Side-chain substitutions in a minibinder against an ArsR family regulator

The target was an ArsR family transcriptional regulator from Pseudomonadota.

Target sequence: MNHDFEEMKKQVTEASGILKAIANETRLLILCSIIEDDFTVNQLAEITGTAQSAVSQHLKVLSEQNIVSSKRMGKKIIYKIADPRVKALLVLMHALFCK

Starting binder sequence: SSKEEEESSFLLMIVIAIAYMMIESGEAEKLTIKELRELIKIFEELEEELEKQENPNEIALSKIRYIIRKLKELLKEKQ

Here is the predicted structure of the unmutated complex.
């Protein structure tokens, strides 16, 4: 009863946080870009047409929700999608809207 | 049986709903071979993660298995 309701609120809050982090045009462009290839912050700034500091801030938002993770490759930091549910969602959305 | 199971259930159900609707509406027929292979891999990963849970959501498992089967059928038709 109260326990089940509290569990549902918790699930909705967590999902809402993930969906809010995704629901931004620049963050969606970042996510779609890093599905296919490894990119630096500088490269993502070029792709999205935004400042590097803004891209870093967007990546921080995504990281806080465990949507992306970083990996050091030499002197570079590369970001990858860490959540398979988000990966599925993006592939499905791309199929629906980008054909 | 914790936060991860609860979170997976809600967001996972949204993902399942979208994939299911694409299959039922015929929109999934527009998926490329590359997209089909990628989605099959991802949904198989989601199935495995759910099966490892102490008390997995059987409704979600049933729907994921259905989605995987339909995507594999579509992939076979395109090859």
């Amino acid at each position: 009863m109260n326990h089940d309701f509290e569990e549902m609120k918790k699930q909705v809050t967590e999902a809402s946080g993930i969906l809010k982090a995704i629901a931004n045009e620049t963050r969606l462009l970042i996510l779609c870009s890093i599905i296919e290839d490894d990119f630096t912050v500088n490269q993502l700034a070029e792709i999205t047409g935004t400042a590097q500091s803004a891209v870093s801030q967007h990546l921080k938002v995504l990281s806080e929700q465990n949507i992306v993770s970083s990996k050091r490759m030499g002197k570079k930091i590369i970001y990858k999608i860490a959540d398979p549910r988000v990966k599925a969602l993006l592939v499905l959305m791309h199929a629906l809207f980008c054909k | 049986s914790s936060k991860e199971e609860e979170e997976s259930s809600f967001l996972l159900m949204i993902v399942i709903a979208i994939a299911y609707m694409m299959i039922e509406s015929g929109e999934a027929e527009k998926l490329t071979i590359k997209e089909l292979r990628e989605l099959i891999k991802i949904f198989e990963e989601l199935e495995e993660e759910l099966e490892k849970q102490e008390n997995p959501n059987e409704i979600a498992l049933s729907k994921i298995r259905y989605i995987i089967r339909k995507l594999k059928e579509l992939l076979k038709e395109k090859q």

All structures and binding changes described here were predicted by computation, not observed in experiments.

The first variant combined V15->Y and E35->V. In the starting binder, V15 lay against target L89, and E35 formed a salt bridge with target K99. Predicted binding dropped sharply, and the starting design remained the current lead. The variant could not be placed reliably on the target. Tyrosine may have been too large for the site, and valine could not pair with lysine, but the two effects were not separable.

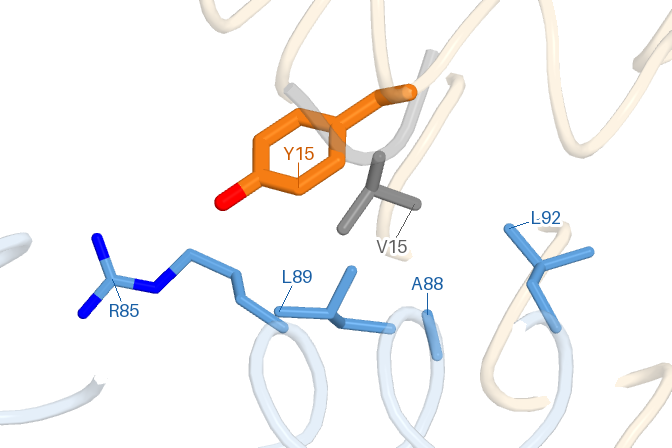
V15->Y near target R85, A88, L89 and L92, with the old side chain gray, the new one orange and target residues blue. Dashes in these pictures mark polar contacts in a single prediction; the text goes by what most predictions agree on, which may be fewer bonds.

F10->W enlarged an aromatic residue in binder helix 2 that rested on target V12 and A15. The modelled association was on par with that of the current lead, which was kept. Tryptophan retained V12 and exchanged A15 for M8 and Q11, apparently an even trade.

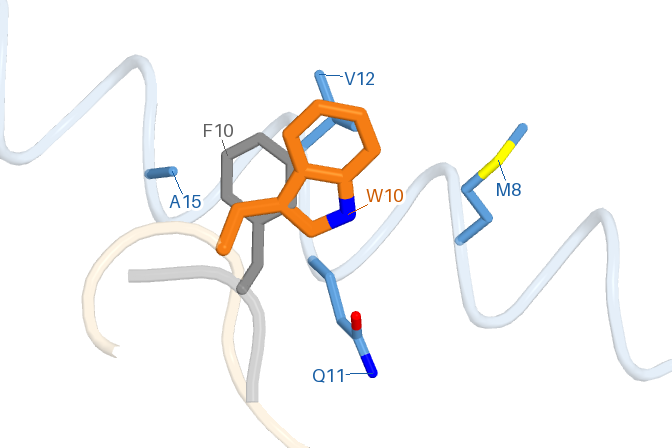
F10->W with target M8, Q11, V12 and A15.

L11->A shortened the neighboring leucine, which contacted target I18 and R85. This variant was predicted to be a weaker binder than the current lead and was set aside. No dependable bound structure emerged. A methyl group probably could not fill the space that leucine had occupied, which suggested that L11 served as a hydrophobic anchor.

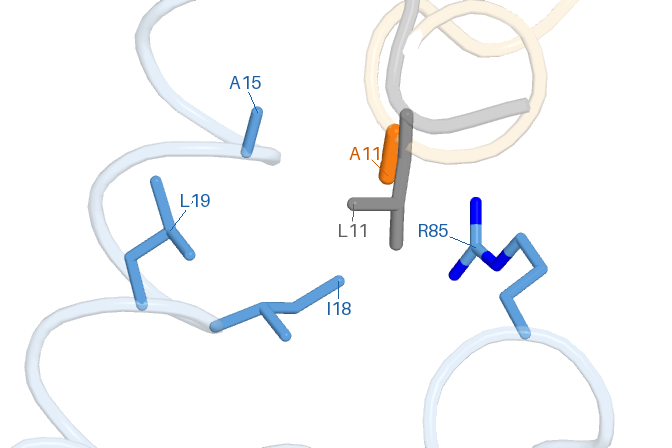
L11->A with target A15, I18, L19 and R85.

The next variant paired L11->A with E35->Q, altering both the residue against target I18 and R85 and the partner of target K99. It was predicted to be affinity-lowering and was not kept. Its position on the target was again uncertain. Since L11->A had done similar harm alone, little could be learned about the glutamine.

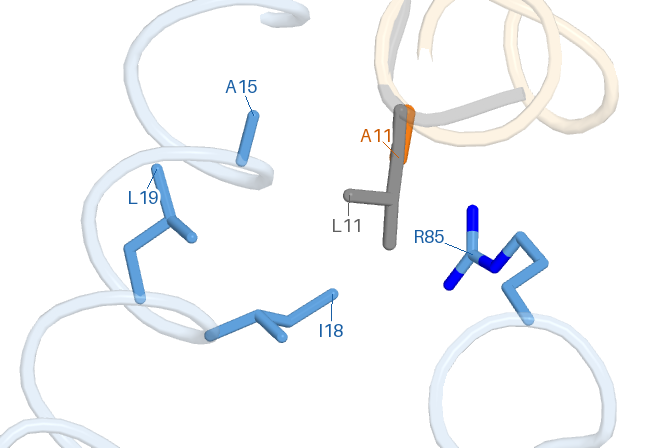
L11->A, from the variant with E35->Q, beside target A15, I18, L19 and R85.

L31->R replaced a binder loop residue that only grazed target A95 and K99. The computed outcome was negative for binding, leaving the current lead in place. No trustworthy arrangement of the complex was found. A positive charge near K99 may have been repelled, or the leucine may have supported the binder's own fold.

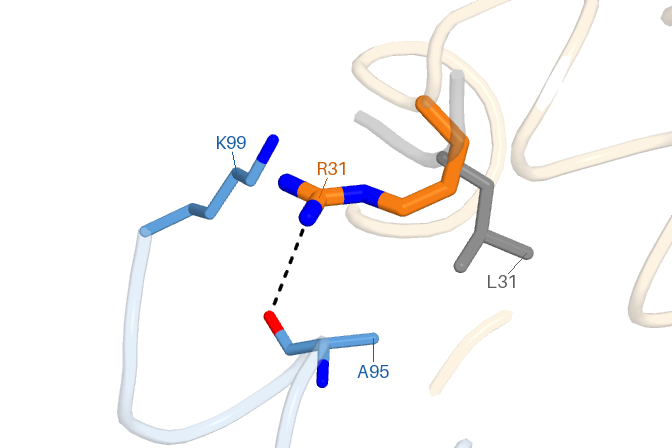
L31->R with target A95 and K99.

E38->M changed a glutamate in binder helix 3 that made marginal contact with target V91. Predicted binding rose, and this variant became the current lead. Methionine settled against both V91 and target E36. The likely benefit was twofold: a flexible nonpolar chain suited the valine, and a negative charge was removed from the vicinity of an acidic target residue.

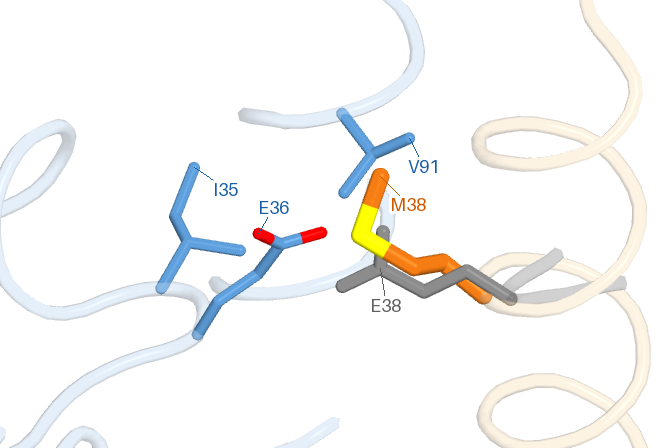
E38->M with target I35, E36 and V91.

K34->L and E49->H were then introduced together. Binder K34 had formed a salt bridge with target E36, while E49 had lain on target P84. The modelled association was disfavored relative to the current lead, and neither substitution was retained. Both new residues only brushed those partners. Binder E35 gained contact with target V91 and a hydrogen bond to H94, but binder V15 lost target L89. The missing salt bridge was one plausible cost among several.

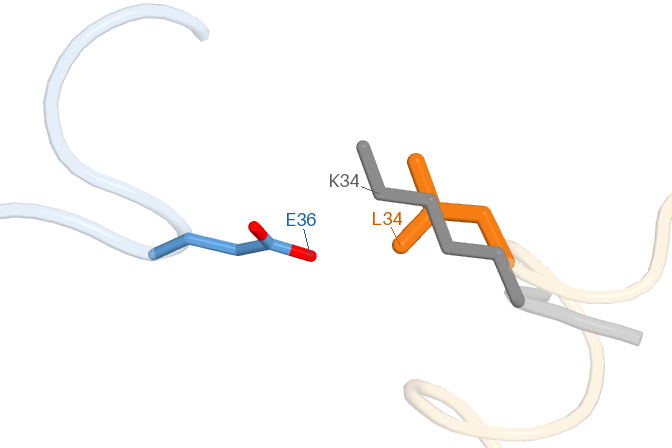
K34->L with target E36.

Another variant joined E7->R and L39->P. Binder E7 had scarcely reached target Q11, whereas L39 sat against target V91 and L92. The variant was predicted to bind more weakly than the current lead and was discarded. Arginine made only glancing contacts, and proline kept V91 but lost L92. Some contacts formed elsewhere, although the salt bridge from binder K34 to target E36 disappeared. Proline lacks a backbone amide hydrogen and may have distorted helix 3, but it was not tested alone.

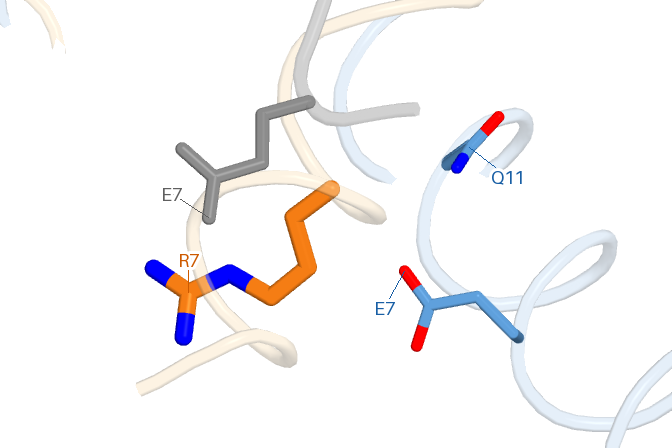
E7->R near target E7 and Q11, with the old binder laid onto the new pose.

S9->D and F10->P altered the entrance to binder helix 2. S9 had been hydrogen-bonded to target R85, and F10 had covered target Q11, V12 and A15. The pair was predicted to be affinity-enhancing and was carried forward in the current lead. Aspartate lay against R85 and formed a salt bridge with it, proline kept Q11 and V12, and binder V15 also reached R85. Charge pairing may have helped, as may the good fit of proline at the start of a helix, where it needs to donate no backbone hydrogen bond.

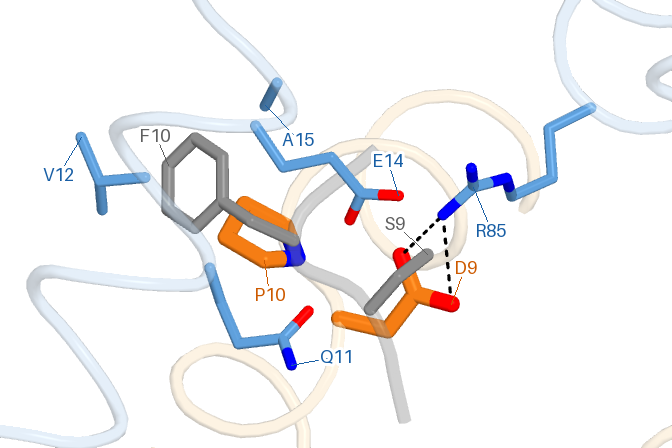
F10->P and S9->D with target Q11, V12, E14, A15 and R85.

E7->V was combined with L11->W. In the current lead, binder E7 touched target M8, and L11 still contacted target I18 and R85. The computed outcome was strongly negative for binding, and the variant was dropped. Its bound structure could not be established with confidence. Tryptophan may have overfilled a site that alanine had underfilled, although a contribution from the valine could not be excluded.

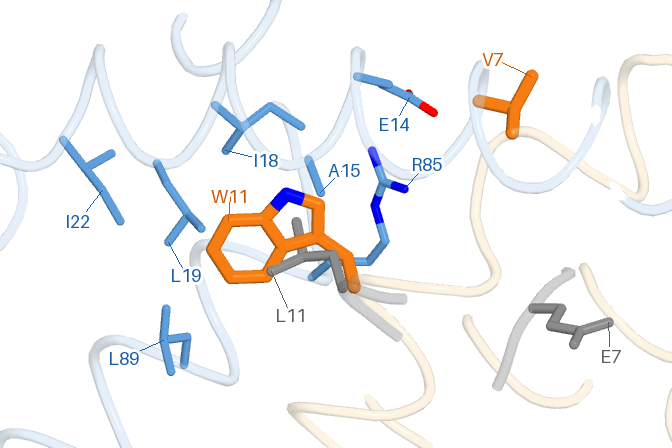
L11->W and E7->V, with target E14, A15, I18, L19, I22, R85 and L89.

E7->G and I18->V trimmed two binder side chains, which had met target M8 and L92, respectively. Predicted binding stayed level, so the current lead stood. Glycine made no lasting contact, but valine still reached L92. Binder M22 also engaged L92, while V15 lost target A88. The contact with M8 appeared dispensable, and a smaller branched residue seemed adequate at position 18.

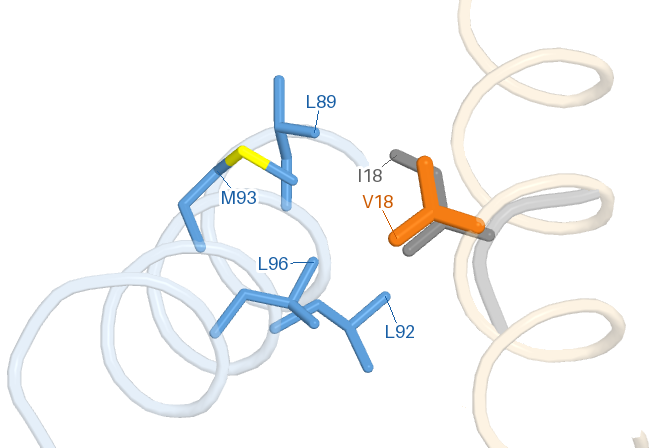
I18->V with target L89, L92, M93 and L96.

The following variant carried L12->F and E49->H. Binder L12 had rested on target R85, and E49 had been at the fringe of target P84. Association was predicted to be less favorable than for the current lead, which was retained. Phenylalanine stayed on R85, whereas histidine had no stable partner. Binder P10 gained target A15, but V15 lost target R85 and A88, and E45 lost target P84. The larger ring may have displaced its neighbors, though histidine had now appeared in both this variant and an earlier weakened one.

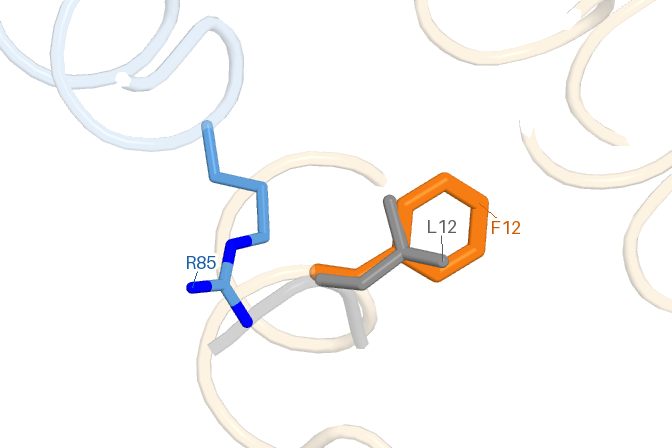
L12->F with target R85.

D9->L and I42->V changed the binder's salt-bridge partner for target R85 and a residue spanning target P84, K87 and A88. This variant was modelled as a much weaker binder than the current lead and was not pursued. Leucine left R85 and merely skimmed target Q11, while valine no longer reached P84. Binder V15 and E45 also lost their holds on target A88 and P84, respectively. Losing the charge pair and nearby packing together probably explained the large decline.

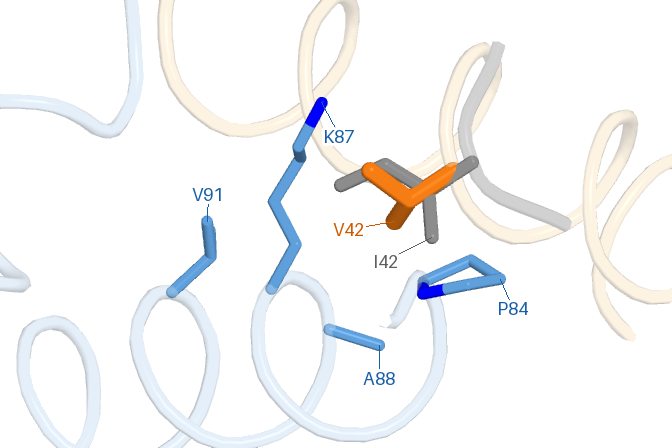
I42->V with target P84, K87, A88 and V91.

S8->N was tried with L46->F. Binder S8 had lightly touched target Q11, and L46 had lain against target P84 and R85. The combination was computed to be affinity-enhancing and became the current lead. Asparagine remained peripheral, while phenylalanine kept both partners and added A88. Binder M22, E27 and K30 gained contacts with target L92, L96 and K99, respectively, as V15, M38 and E45 each lost one. Broader coverage by the aromatic ring was the likelier explanation, though no variant isolated it.

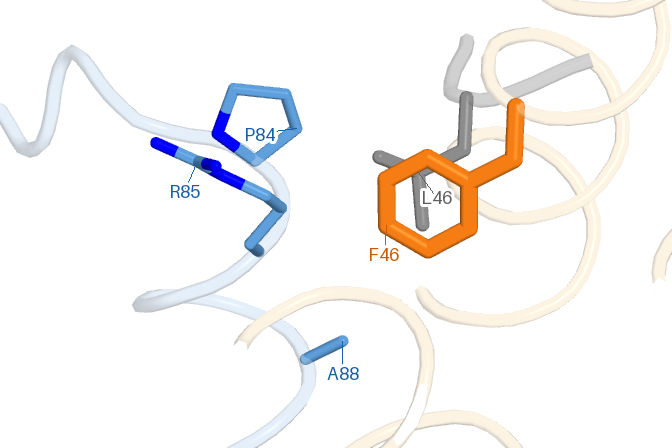
L46->F with target P84, R85 and A88.

S2->N and E6->L both fell in binder helix 1, where S2 had no consistent partner and E6 just reached target Q11. The computed outcome was flat for binding, and the current lead was unchanged. Asparagine stayed clear of the target. Leucine met target M8, but binder F46 lost target A88, so any gain may have been offset.

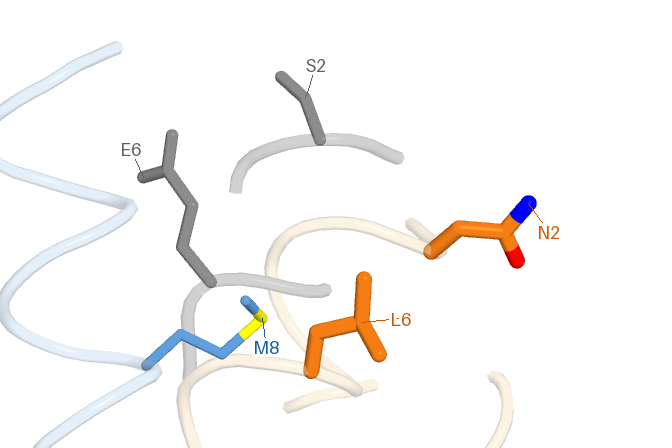
E6->L and S2->N with target M8, the old binder laid onto the new pose.

I42->W enlarged the binder residue lying across target P84, K87 and A88. Predicted binding fell, and isoleucine was kept. Tryptophan preserved those partners and added V91, and binder L12 gained target R85. However, binder V15 lost R85 and M38 lost target K87. The bulky ring probably won its extra contact at the expense of the surrounding fit.

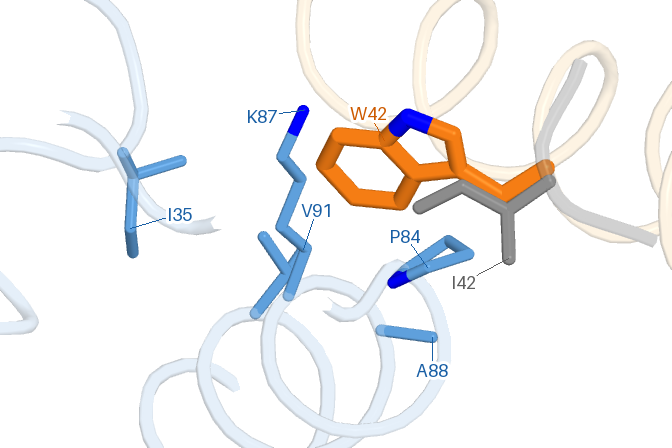
I42->W with target I35, P84, K87, A88 and V91.

E35->Q returned alongside F43->M. Binder E35 lay on target V91 and paired with K99, while F43 had slight contact with target A88. The modelled association was disfavored relative to the current lead, and both substitutions were left behind. Glutamine kept V91 but lost the salt bridge, and methionine made no steady contact. Binder K30 also lost packing against K99, and F46 lost A88. The result was consistent with a need for negative charge at position 35, although F43 may also have supported the fold.

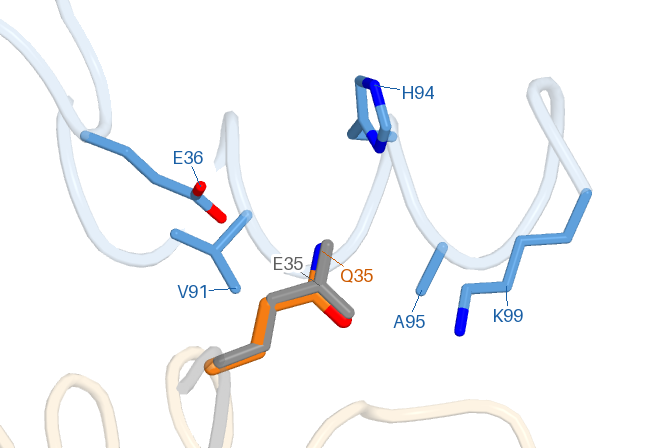
E35->Q with target E36, V91, H94, A95 and K99.

S2->N was also paired with E27->K. Binder S2 had no regular contact, and the loop residue E27 rested on target L96. Predicted binding was essentially no different from that of the current lead, which was kept. Asparagine again found no partner, and lysine only grazed L96. Neither that contact nor the charge at position 27 seemed to matter much.

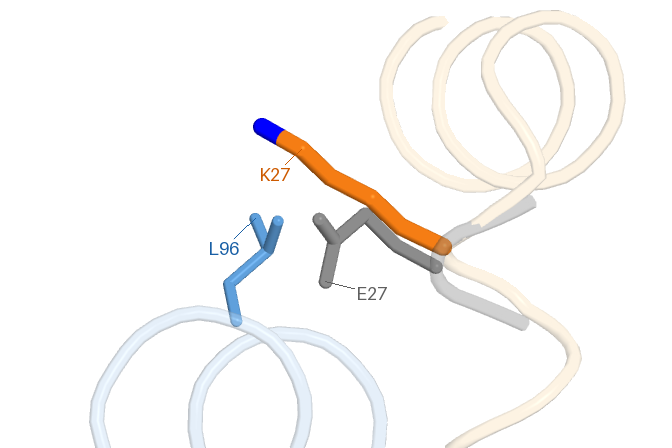
E27->K with target L96.

The best design overall carried S8->N, S9->D, F10->P, E38->M and L46->F. It was predicted to bind far better than the starting design, with a confidently modelled interface.

Final binder sequence: SSKEEEENDPLLMIVIAIAYMMIESGEAEKLTIKELRMLIKIFEEFEEELEKQENPNEIALSKIRYIIRKLKELLKEKQ

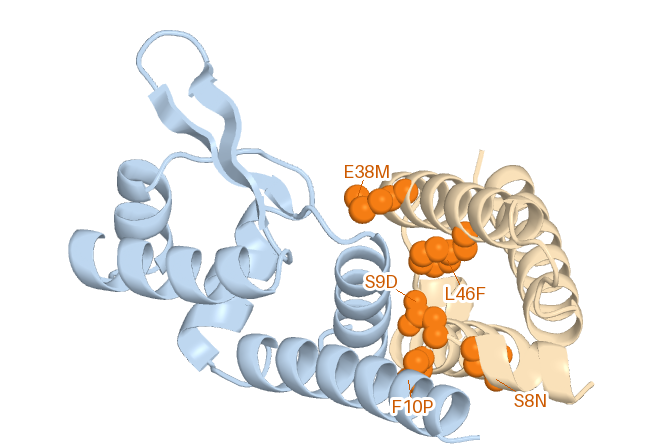
The whole final complex, with the target pale blue, the binder pale orange and the side chains that differ from the start shown as orange spheres.

The predictions favored a fitted nonpolar surface along the target helix running from P84 to L96. From binder helix 2, leucine at 11 met target I18 and R85, valine at 15 met R85 and L89, and the aliphatic residues at 18, 19 and 22 covered L92. From helix 3, methionine at 38, leucine at 39, isoleucine at 42 and phenylalanine at 46 together covered target I35, E36, P84, R85, K87, A88, V91 and L92. Acidic residues at binder positions 9 and 35 paired with target R85 and K99, and proline was accommodated at 10, against target Q11 and V12.

The predictions argued against alanine at binder position 11, arginine at 31 and tryptophan at 42. On the less direct evidence of paired substitutions, they also disfavored large aromatics at 11 and 15, proline within helix 3, and removal of the charges at 9, 34 and 35. Binder positions 2, 6, 7 and 27 appeared more tolerant, but offered no predicted gain.